The target is an ASP external chaperone domain-containing protein from Pseudoalteromonas, possibly a single domain of it: MKVLLIPALVFMAQATAEEILIAEPVQLSNHTFLSNGQSFAKVEGADLSPALYVGDQVAELNSHETYTLTGEIVAKLPTYVVAQKIADSLGLSLIYTREQRAIFKIDDQTMDLSLVLAQVQNLDSVISAQLGMKPDAIEAE

The starting design is a helical minibinder of 94 residues: SEEEIIRRLRAKVMSGLSPRNRRYFRRRFREFLRRRRRRGAAGAASAAGSDEELEEALEELKYDFYAQLTMANNSEEKQRVIDEFFERLYELLQ

Here is the predicted structure of the unmutated complex.
Amino acid sequence: MKVLLIPALVFMAQATAEEILIAEPVQLSNHTFLSNGQSFAKVEGADLSPALYVGDQVAELNSHETYTLTGEIVAKLPTYVVAQKIADSLGLSLIYTREQRAIFKIDDQTMDLSLVLAQVQNLDSVISAQLGMKPDAIEAE
Amino acid sequence: SEEEIIRRLRAKVMSGLSPRNRRYFRRRFREFLRRRRRRGAAGAASAAGSDEELEEALEELKYDFYAQLTMANNSEEKQRVIDEFFERLYELLQ
């Protein structure tokens, strides 16, 4: 019978709160972009370009949480739209599709994701699209 | 085993969640496990009939979850996406 588990639980809660409060500000680009109505900026010390690439770290301005761009484009399509035709026309891979949802991915990692996203969003057959991103913070469980 | 498959799925899905979504997901995962225990679903074969078919169905569930979560605009929508994920998982593993 070990009482040590209770202190560990308390430390985990404190660490989570302290991590949020102690998180150091990241250096952010002057260029921002929107995703789902939330503003993001590229993380770097100096930024001369608004281009976005796979592997770039971005920060959500309201939460200060950071993410890494995956090269995926998540789109909402009308059910009658054939997602594979969109992928073929833009030179993207179709990773997944079901009903009104599709996941595209760039084949060329040197492509500017901001331009690719705009190409997808500008198609009449696309209701909406967002960049795929993965949270950087993997909390201790 | 089914337990190992579920554990790997949880790990993969949680690695893609924000801290807030991760907390909600953990709570629903515990509820999912309790629900399975009440039904006595020990070792039941999946609707897919083989481990390969189960893995394929779970991969599709994972992608659809990612797509829905990425398109969700607020915490209520994200929680609803998580709720649906567990309902579909429960049905798949009956």
């Amino acid at each position: 019978m070990k009482v040590l588990l209770i202190p560990a639980l308390v430390f985990m809660a404190q660490a989570t709160a302290e991590e949020i409060l102690i998180a150091e500000p990241v250096q952010l680009s002057n260029h921002t972009f929107l995703s789902n109505g939330q503003s993001f900026a590229k993380v770097e010390g100096a930024d001369l370009s608004p281009a976005l690439y796979v592997g770039d770290q971005v920060a959500e301005l309201n939460s200060h949480e950071t993410y890494t761009l995956t090269g995926e484009i998540v789109a909402k399509l009308p059910t009658y739209v054939v997602a594979q035709k969109i992928a073929d026309s833009l030179g993207l891979s179709l990773i997944y599709t079901r009903e009104q949802r599709a996941i595209f991915k760039i084949d060329d990692q040197t492509m500017d994701l901001s331009l690719v996203l705009a190409q997808v969003q500008n198609l009449d057959s696309v209701i909406s699209a967002q960049l795929g991103m993965k949270p950087d913070a993997i909390e201790a469980e | 085993s089914e337990e190992e498959i579920i554990r790997r799925l949880r790990a993969k899905v949680m690695s893609g969640l924000s801290p807030r979504n991760r907390r909600y997901f953990r709570r629903r995962f515990r509820e999912f496990l309790r629900r399975r225990r009440r039904r006595g679903a020990a070792g039941a074969a999946s609707a897919a009939g083989s481990d390969e078919e189960l893995e394929e169905a779970l991969e599709e569930l994972k992608y659809d979850f990612y797509a829905q979560l990425t398109m969700a605009n607020n915490s209520e929508e994200k929680q609803r996406v998580i709720d649906e994920f567990f309902e579909r998982l429960y049905e798949l593993l009956q």

The site is a set of target strands and nearby loops, where nonpolar V74 and I103 and aromatic Y96 lie among charged E65, E72, K76, R98 and R101. The binder meets it mainly through helix 3, with Y63, D64, Y66, A67, Q68, T70 and M71. All structures and binding changes here are computational predictions, not experimental observations.

The starting design is the first lead, and each variant is built on and compared with the current lead. Substitutions always refer to the binder.

What do S18D, D64R, Y66L and Q68R do together? They are predicted to impair binding severely, and the lead stands. The variant has no reliable placement on the target. In the lead, binder D64 forms a salt bridge with target R101, and binder Q68 rests against the same arginine, so two new positive charges there could be repelled. Leucine at 66 also lacks a hydroxyl to hydrogen-bond with target E72.

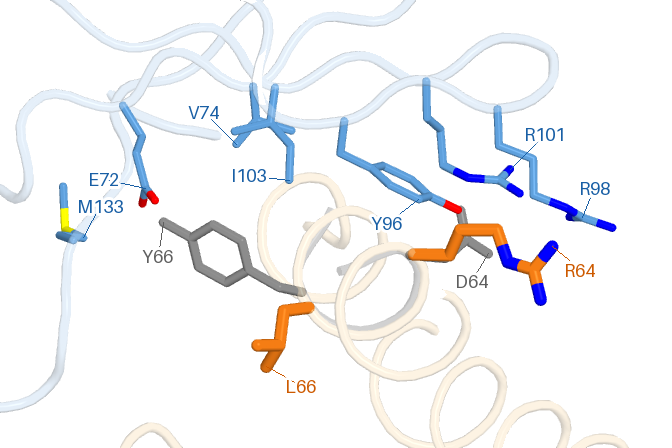
Y66L and D64R on the earlier pose near target E72, Y96 and R101, with old side chains gray, new ones orange and target residues blue. In every panel, a dashed line is a polar contact in that particular model; some don't hold up in repeat predictions, and the text doesn't count them.

How does a variant with M14Q, Y63R, M71Y and A72P fare? It comes out behind in the prediction and is dropped. Binder Y63 packs against target I95, Y96 and I103, whereas arginine only grazes Y96. The binder shifts, with Y71 leaving target V74 and K76 for Y67 and P135, and P72 reaching target Q38, F40 and M133. These gains apparently fail to repay the loss of binder D64's salt bridge and Y66's hold on target E72.

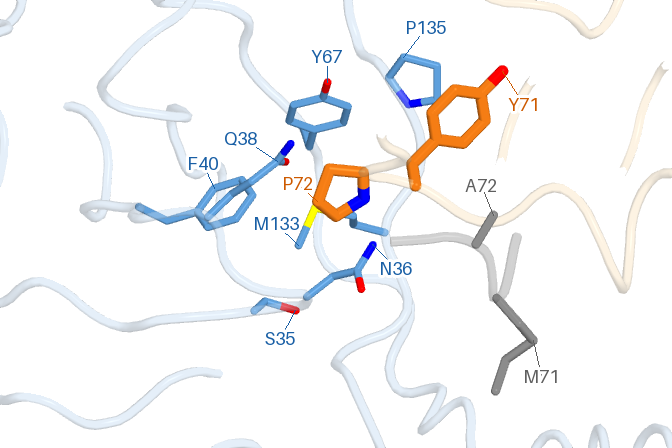
M71Y and A72P near target N36, F40, Y67 and P135, with the old binder laid onto the new pose.

What follows from P19R and Q68M? The pair is predicted to improve binding, and this variant becomes the current lead. Position 19, in helix 2, still only brushes target E65, and position 68 still lies against target R101, so the contacts do not explain the gain. Arginine may suit the nearby negative charge, and methionine the hydrocarbon stretch of R101, but neither is tested alone.

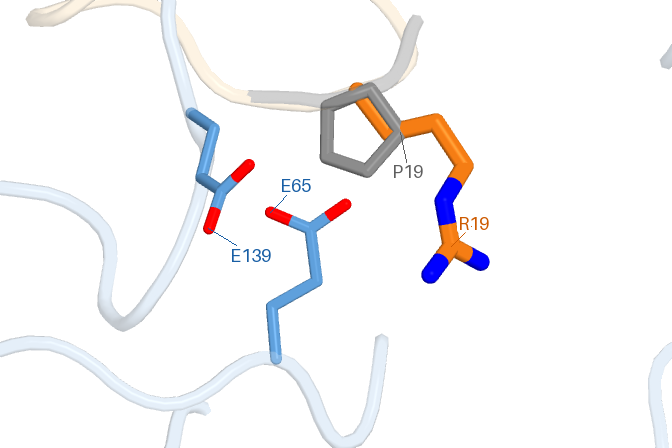
P19R beside target E65 and E139.

What if A11L, Y63W, Y66R and N73D are combined? The prediction puts this variant far behind, so none is kept. Binder W63 covers the same target residues as tyrosine, while positions 11 and 73 have little or no contact. Binder R66 forms a salt bridge with target E72 but gives up the ring's packing on E72 and I103. That suggests charge pairing cannot replace packing here, although the other substitutions may contribute.

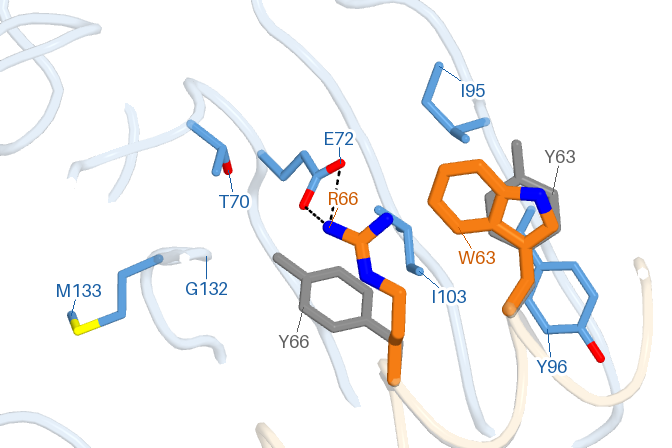
Y63W and Y66R among target E72, I95, Y96 and I103.

Where do S18F, R19K, R22V and Y66F leave the design? It ends up far behind in the prediction, and the lead is unchanged. No dependable pose emerges. Phenylalanine at 66 keeps the ring but lacks the hydroxyl for target E72. The variant also puts a bulky ring in the binder loop at 18 and shortens R22, which packs on target I138, so the hydroxyl is only one suspect.

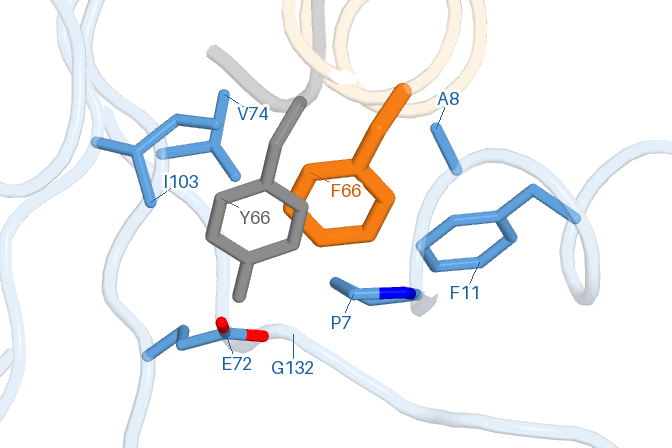
Y66F near target E72, V74 and I103.

What is the effect of R22M, D64Q, A67L and M68L? Predicted binding is greatly impaired, and the set is discarded. The model cannot settle on a placement. In the lead, binder D64, A67 and M68 all meet target R101. Glutamine removes the charge that pairs with it, and leucine may be too large for the spot where A67 fits against target R101 and I103.

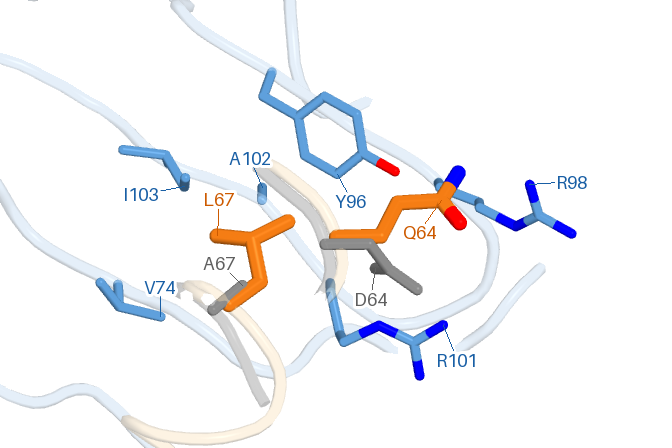
A67L and D64Q laid onto the earlier pose, near target Y96, R101 and I103.

How do G16A, E60D, Y63H and R88E compare with the current lead? They come out behind in the prediction and are not retained. Binder H63 keeps target Y96 but loses I95 and I103, and D60 loses a backbone hydrogen bond to Y96. In helix 4, R88E removes a positive charge near target R98 and R101, yet the glutamate hardly reaches R98. Any electrostatic relief seems outweighed, perhaps by the more polar ring at 63.

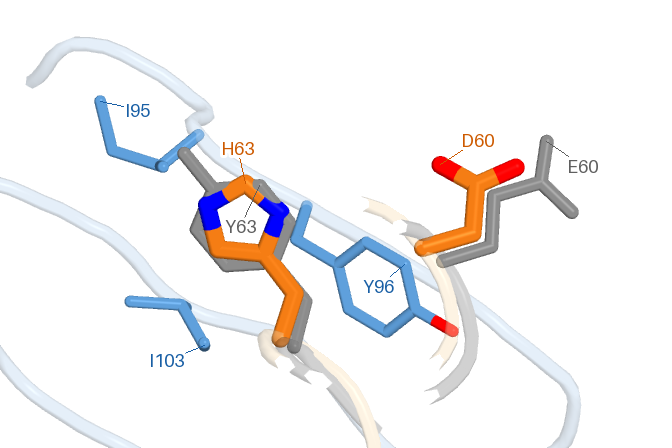
Y63H and E60D beside target I95, Y96 and I103.

What happens with R19H and D64E? This pair is predicted to impair binding, so the lead holds. Binder E64 retains the hydrogen bond to target Y96 and the salt bridge to R101, but no longer packs on R101. Binder H19 turns from target E65 to hydrogen-bond with E141. Elsewhere, binder E60 loses its packing on target Y96, and M71 trades target K76 for S128. The longer acid may disturb the seating of helix 3, though the histidine could also be responsible.

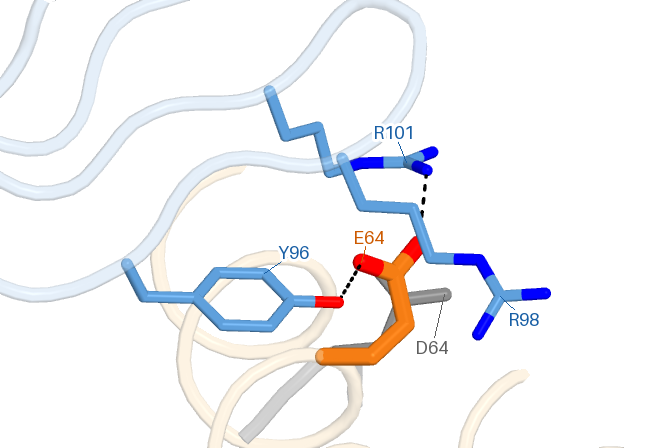
D64E with target Y96, R98 and R101.

What about E60L with M71D? The variant falls behind in the prediction and is set aside. Binder L60 still packs on target Y96, without the backbone hydrogen bond. Binder D71 exchanges methionine's packing on target V74, A75 and K76 for hydrogen bonds to N36 and S128. Placing a carboxylate at a largely nonpolar patch probably costs more in lost hydration and packing than those bonds return.

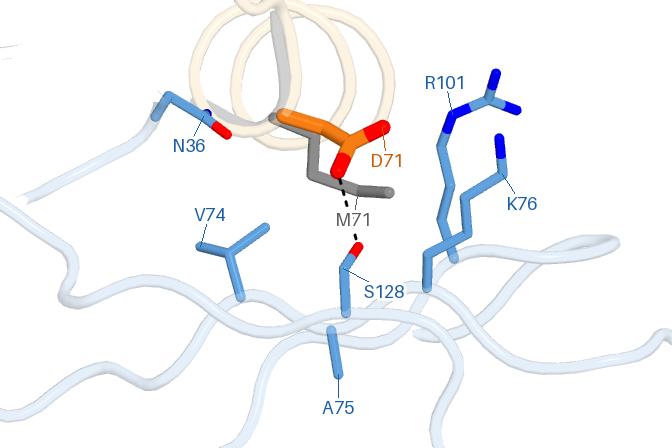
M71D near target N36, V74, K76 and S128.

How does the design respond to A42S, Y63R, M71Y and A72K? The set is predicted to impair binding sharply, and the lead remains. No trustworthy pose is found. Y63R and M71Y have already appeared together in a variant that shifted, and they again replace two residues that cover nonpolar target surface. Binder A42 has no lasting contact and A72 only skims target N36, so the lead's contacts do not explain why the drop is larger this time.

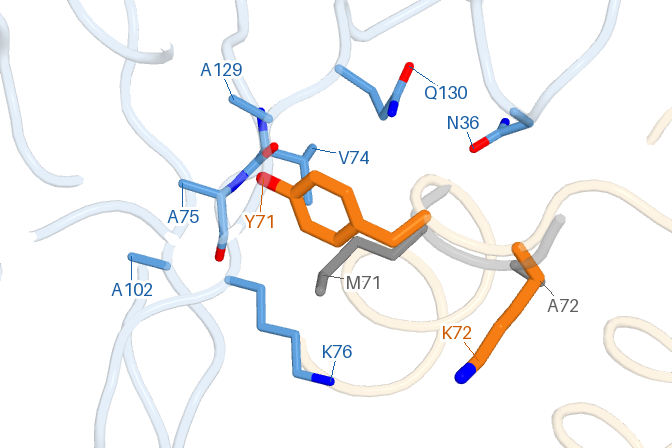
M71Y and A72K laid onto the earlier pose, near target N36, V74 and K76.

What comes of pairing S18F with Y66R? The pair comes out far behind in the prediction, and neither is carried forward. The binder's position becomes uncertain. Losing binder Y66's hydrogen bond to target E72 and its packing on I103 is a plausible cause. However, F18 could also crowd the edge of the site, where serine lightly touches target E65, Y67 and P135.

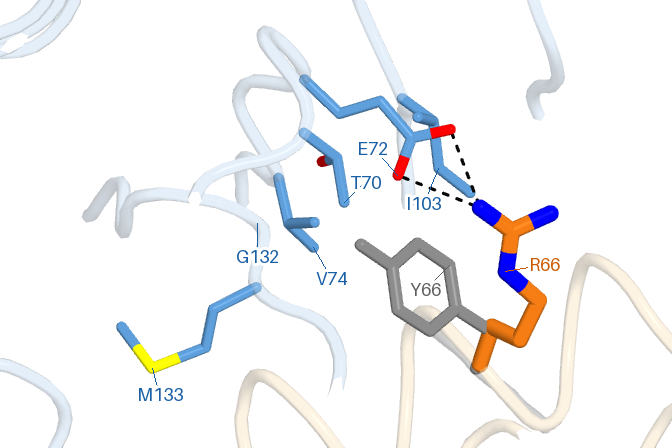
Y66R near target E72, V74 and I103.

What do S18N and Y63L change? They are predicted to improve binding, making this the current lead. Binder N18 has the same faint contacts as serine. Binder L63 packs only on target Y96, giving up I95 and I103, so the gain is not explained by extra contact. Histidine had the same reduced reach in a variant that fell behind. Leucine's nonpolar character and its preference for helices may make the difference, but N18 could share the credit.

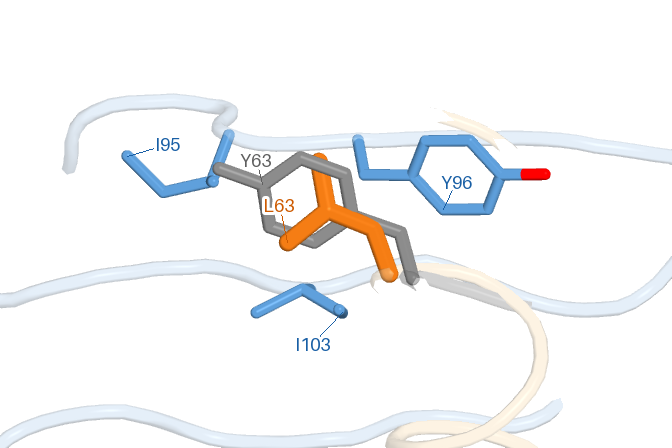
Y63L beside target I95, Y96 and I103.

How do S15T, R22F, R23Q and E60Y fare as a group? They land far behind in the prediction and are dropped. The pose shifts, and binder position 15 leaves target K134 and P135 to graze K2. Binder F22 and Q23 make no lasting contact, while Y60 packs on target Y96 as glutamate does. The contacts offer no clear cause, though removing two arginines from helix 2 may weaken attraction to nearby target glutamates.

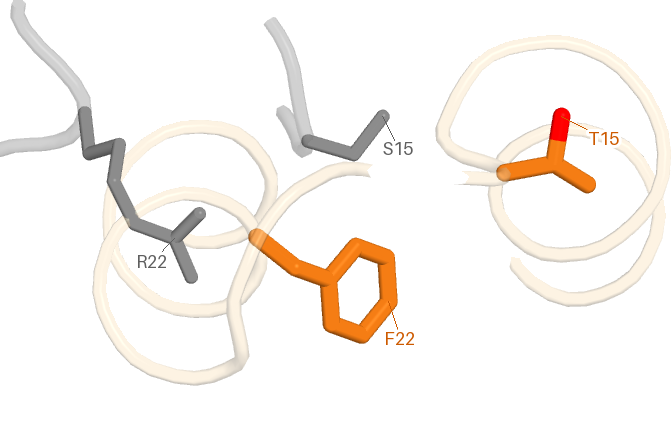
R22F and S15T with the old binder laid onto the new pose, and no target residue near enough to be drawn.

What is the result of G16V and T70Y? Binding is predicted to be much impaired, and the lead stays. Binder V16 brushes target P135 just as glycine does. Binder Y70 keeps the backbone hydrogen bond to target N36 and the packing on V74, and adds G132. But binder Y66, one helical turn away, loses its contacts with target E72 and I103. The new ring probably displaces a more valuable neighbor.

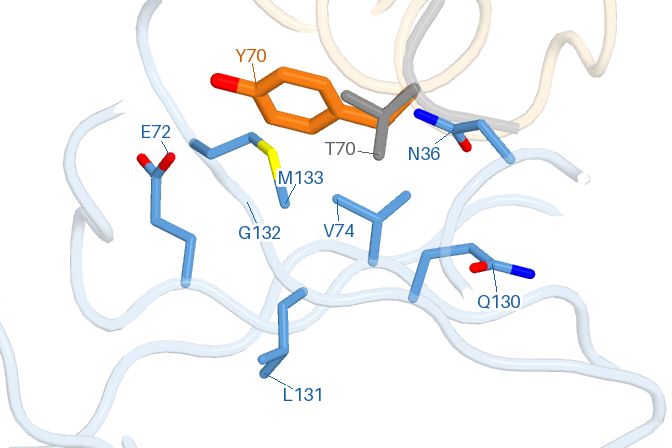
T70Y among target N36, E72, V74 and G132.

Where does a variant with N18S, R19S, L63Y and M68Q stand? The prediction places it far behind, so it is not adopted. Three substitutions restore starting residues. Binder Y63 regains target I95, Q68 still packs on target R101, and S19 makes new hydrogen bonds to target E65. These contacts do not account for the drop, but the result agrees with the earlier gains, since all four residues they introduced are removed.

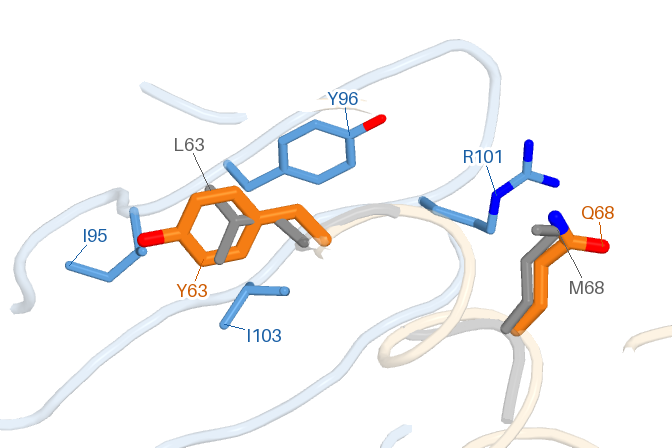
L63Y and M68Q near target I95, Y96, R101 and I103.

What do E60K, M71L, N73R and S75A do together? This variant comes out ahead in the prediction and becomes the current lead. Binder L71 packs on target V74, A75 and K76, gaining A75 and releasing R101. Binder K60 still rests on target Y96, R73 just reaches target N36, and A75 of helix 4 has no lasting contact. Elsewhere, binder L63 gains target I103 and S15 gains a backbone hydrogen bond to target K134, while D64 loses its hydrogen bond to Y96. Leucine may seat the helix better, but no substitution is isolated.

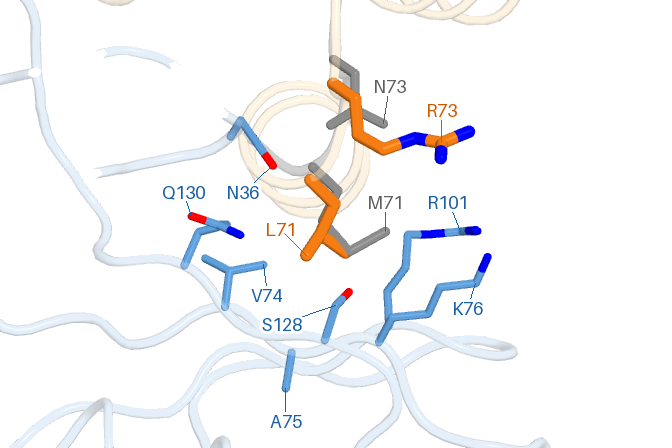
M71L and N73R near target N36, V74, A75 and K76.

What happens when N18K joins L71R? The two are predicted to impair binding heavily, and the lead is kept. No convincing placement remains. Arginine at 71 would bring a charge onto target V74 and A75, next to positive K76. Together with the aspartate variant, this suggests that the patch suits neither charge, though binder K18 may also contribute.

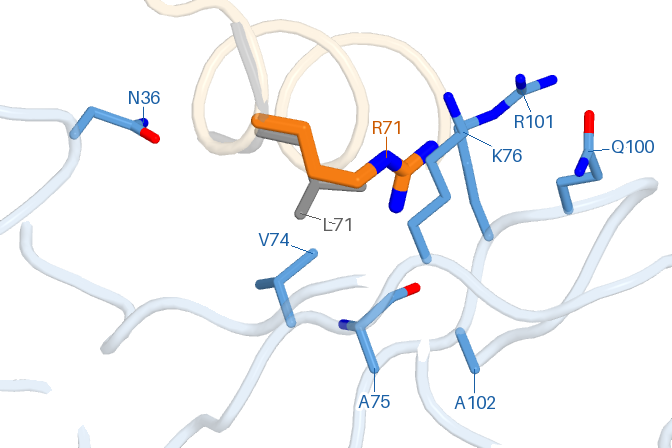
L71R laid onto the earlier pose, near target V74, A75 and K76.

How do L17M, R19H, R22Q and L63F perform? They come out behind in the prediction and are not kept. In the current lead, binder R19 forms a salt bridge and a backbone hydrogen bond with target E65, and histidine loses both. Binder S15's backbone bond to target K134 and D64's salt bridge to target R98 also disappear. Binder F63 adds target I95 to its packing, which apparently does not compensate.

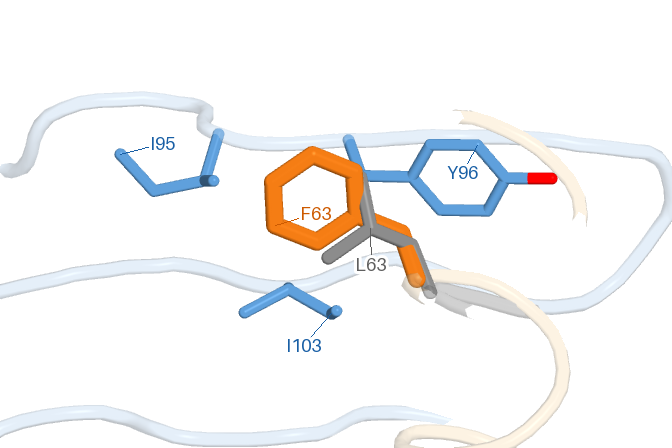
L63F beside target I95, Y96 and I103.

The best design overall carries S18N, P19R, E60K, Y63L, Q68M, M71L, N73R and S75A. It comes out far ahead of the start in the prediction, with a confidently modelled interface: SEEEIIRRLRAKVMSGLNRRNRRYFRRRFREFLRRRRRRGAAGAASAAGSDEELEEALEKLKLDFYAMLTLARNAEEKQRVIDEFFERLYELLQ

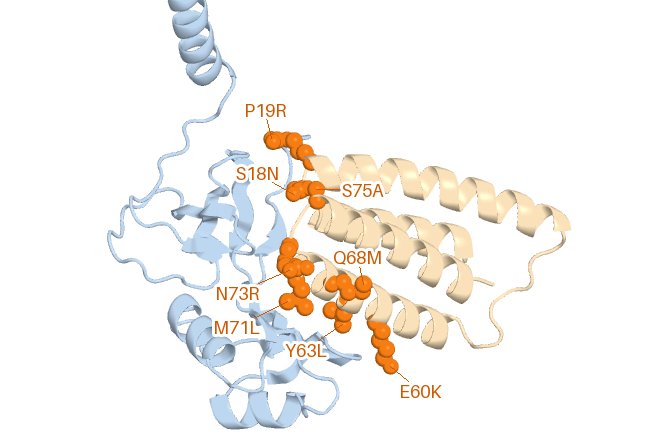
The whole final complex, with the target pale blue, the binder pale orange and side chains that differ from the start as orange spheres.

The predictions favor a binder whose helix 3 carries the interface. They favor tyrosine at 66, hydrogen-bonding to target E72 and packing on I103, and aspartate at 64, pairing with target R98 and R101. Leucine suits 63, against target Y96 and I103, and 71, against target V74, A75 and K76. Methionine at 68 lies along target R101. Small A67 and T70 fit between these residues, with the backbone at 70 and 72 bonding to target N36. At the edge, binder R19 pairs with target E65 and S15 bonds to target K134.

The same predictions argue against replacing Y66 or D64, adding bulk at 67 or 70, and placing charge at 63 or 71. Large or charged residues at 18 are also suspect. Because every variant combines substitutions, these preferences are inferences, but they point toward compact nonpolar packing around a few well-placed polar contacts.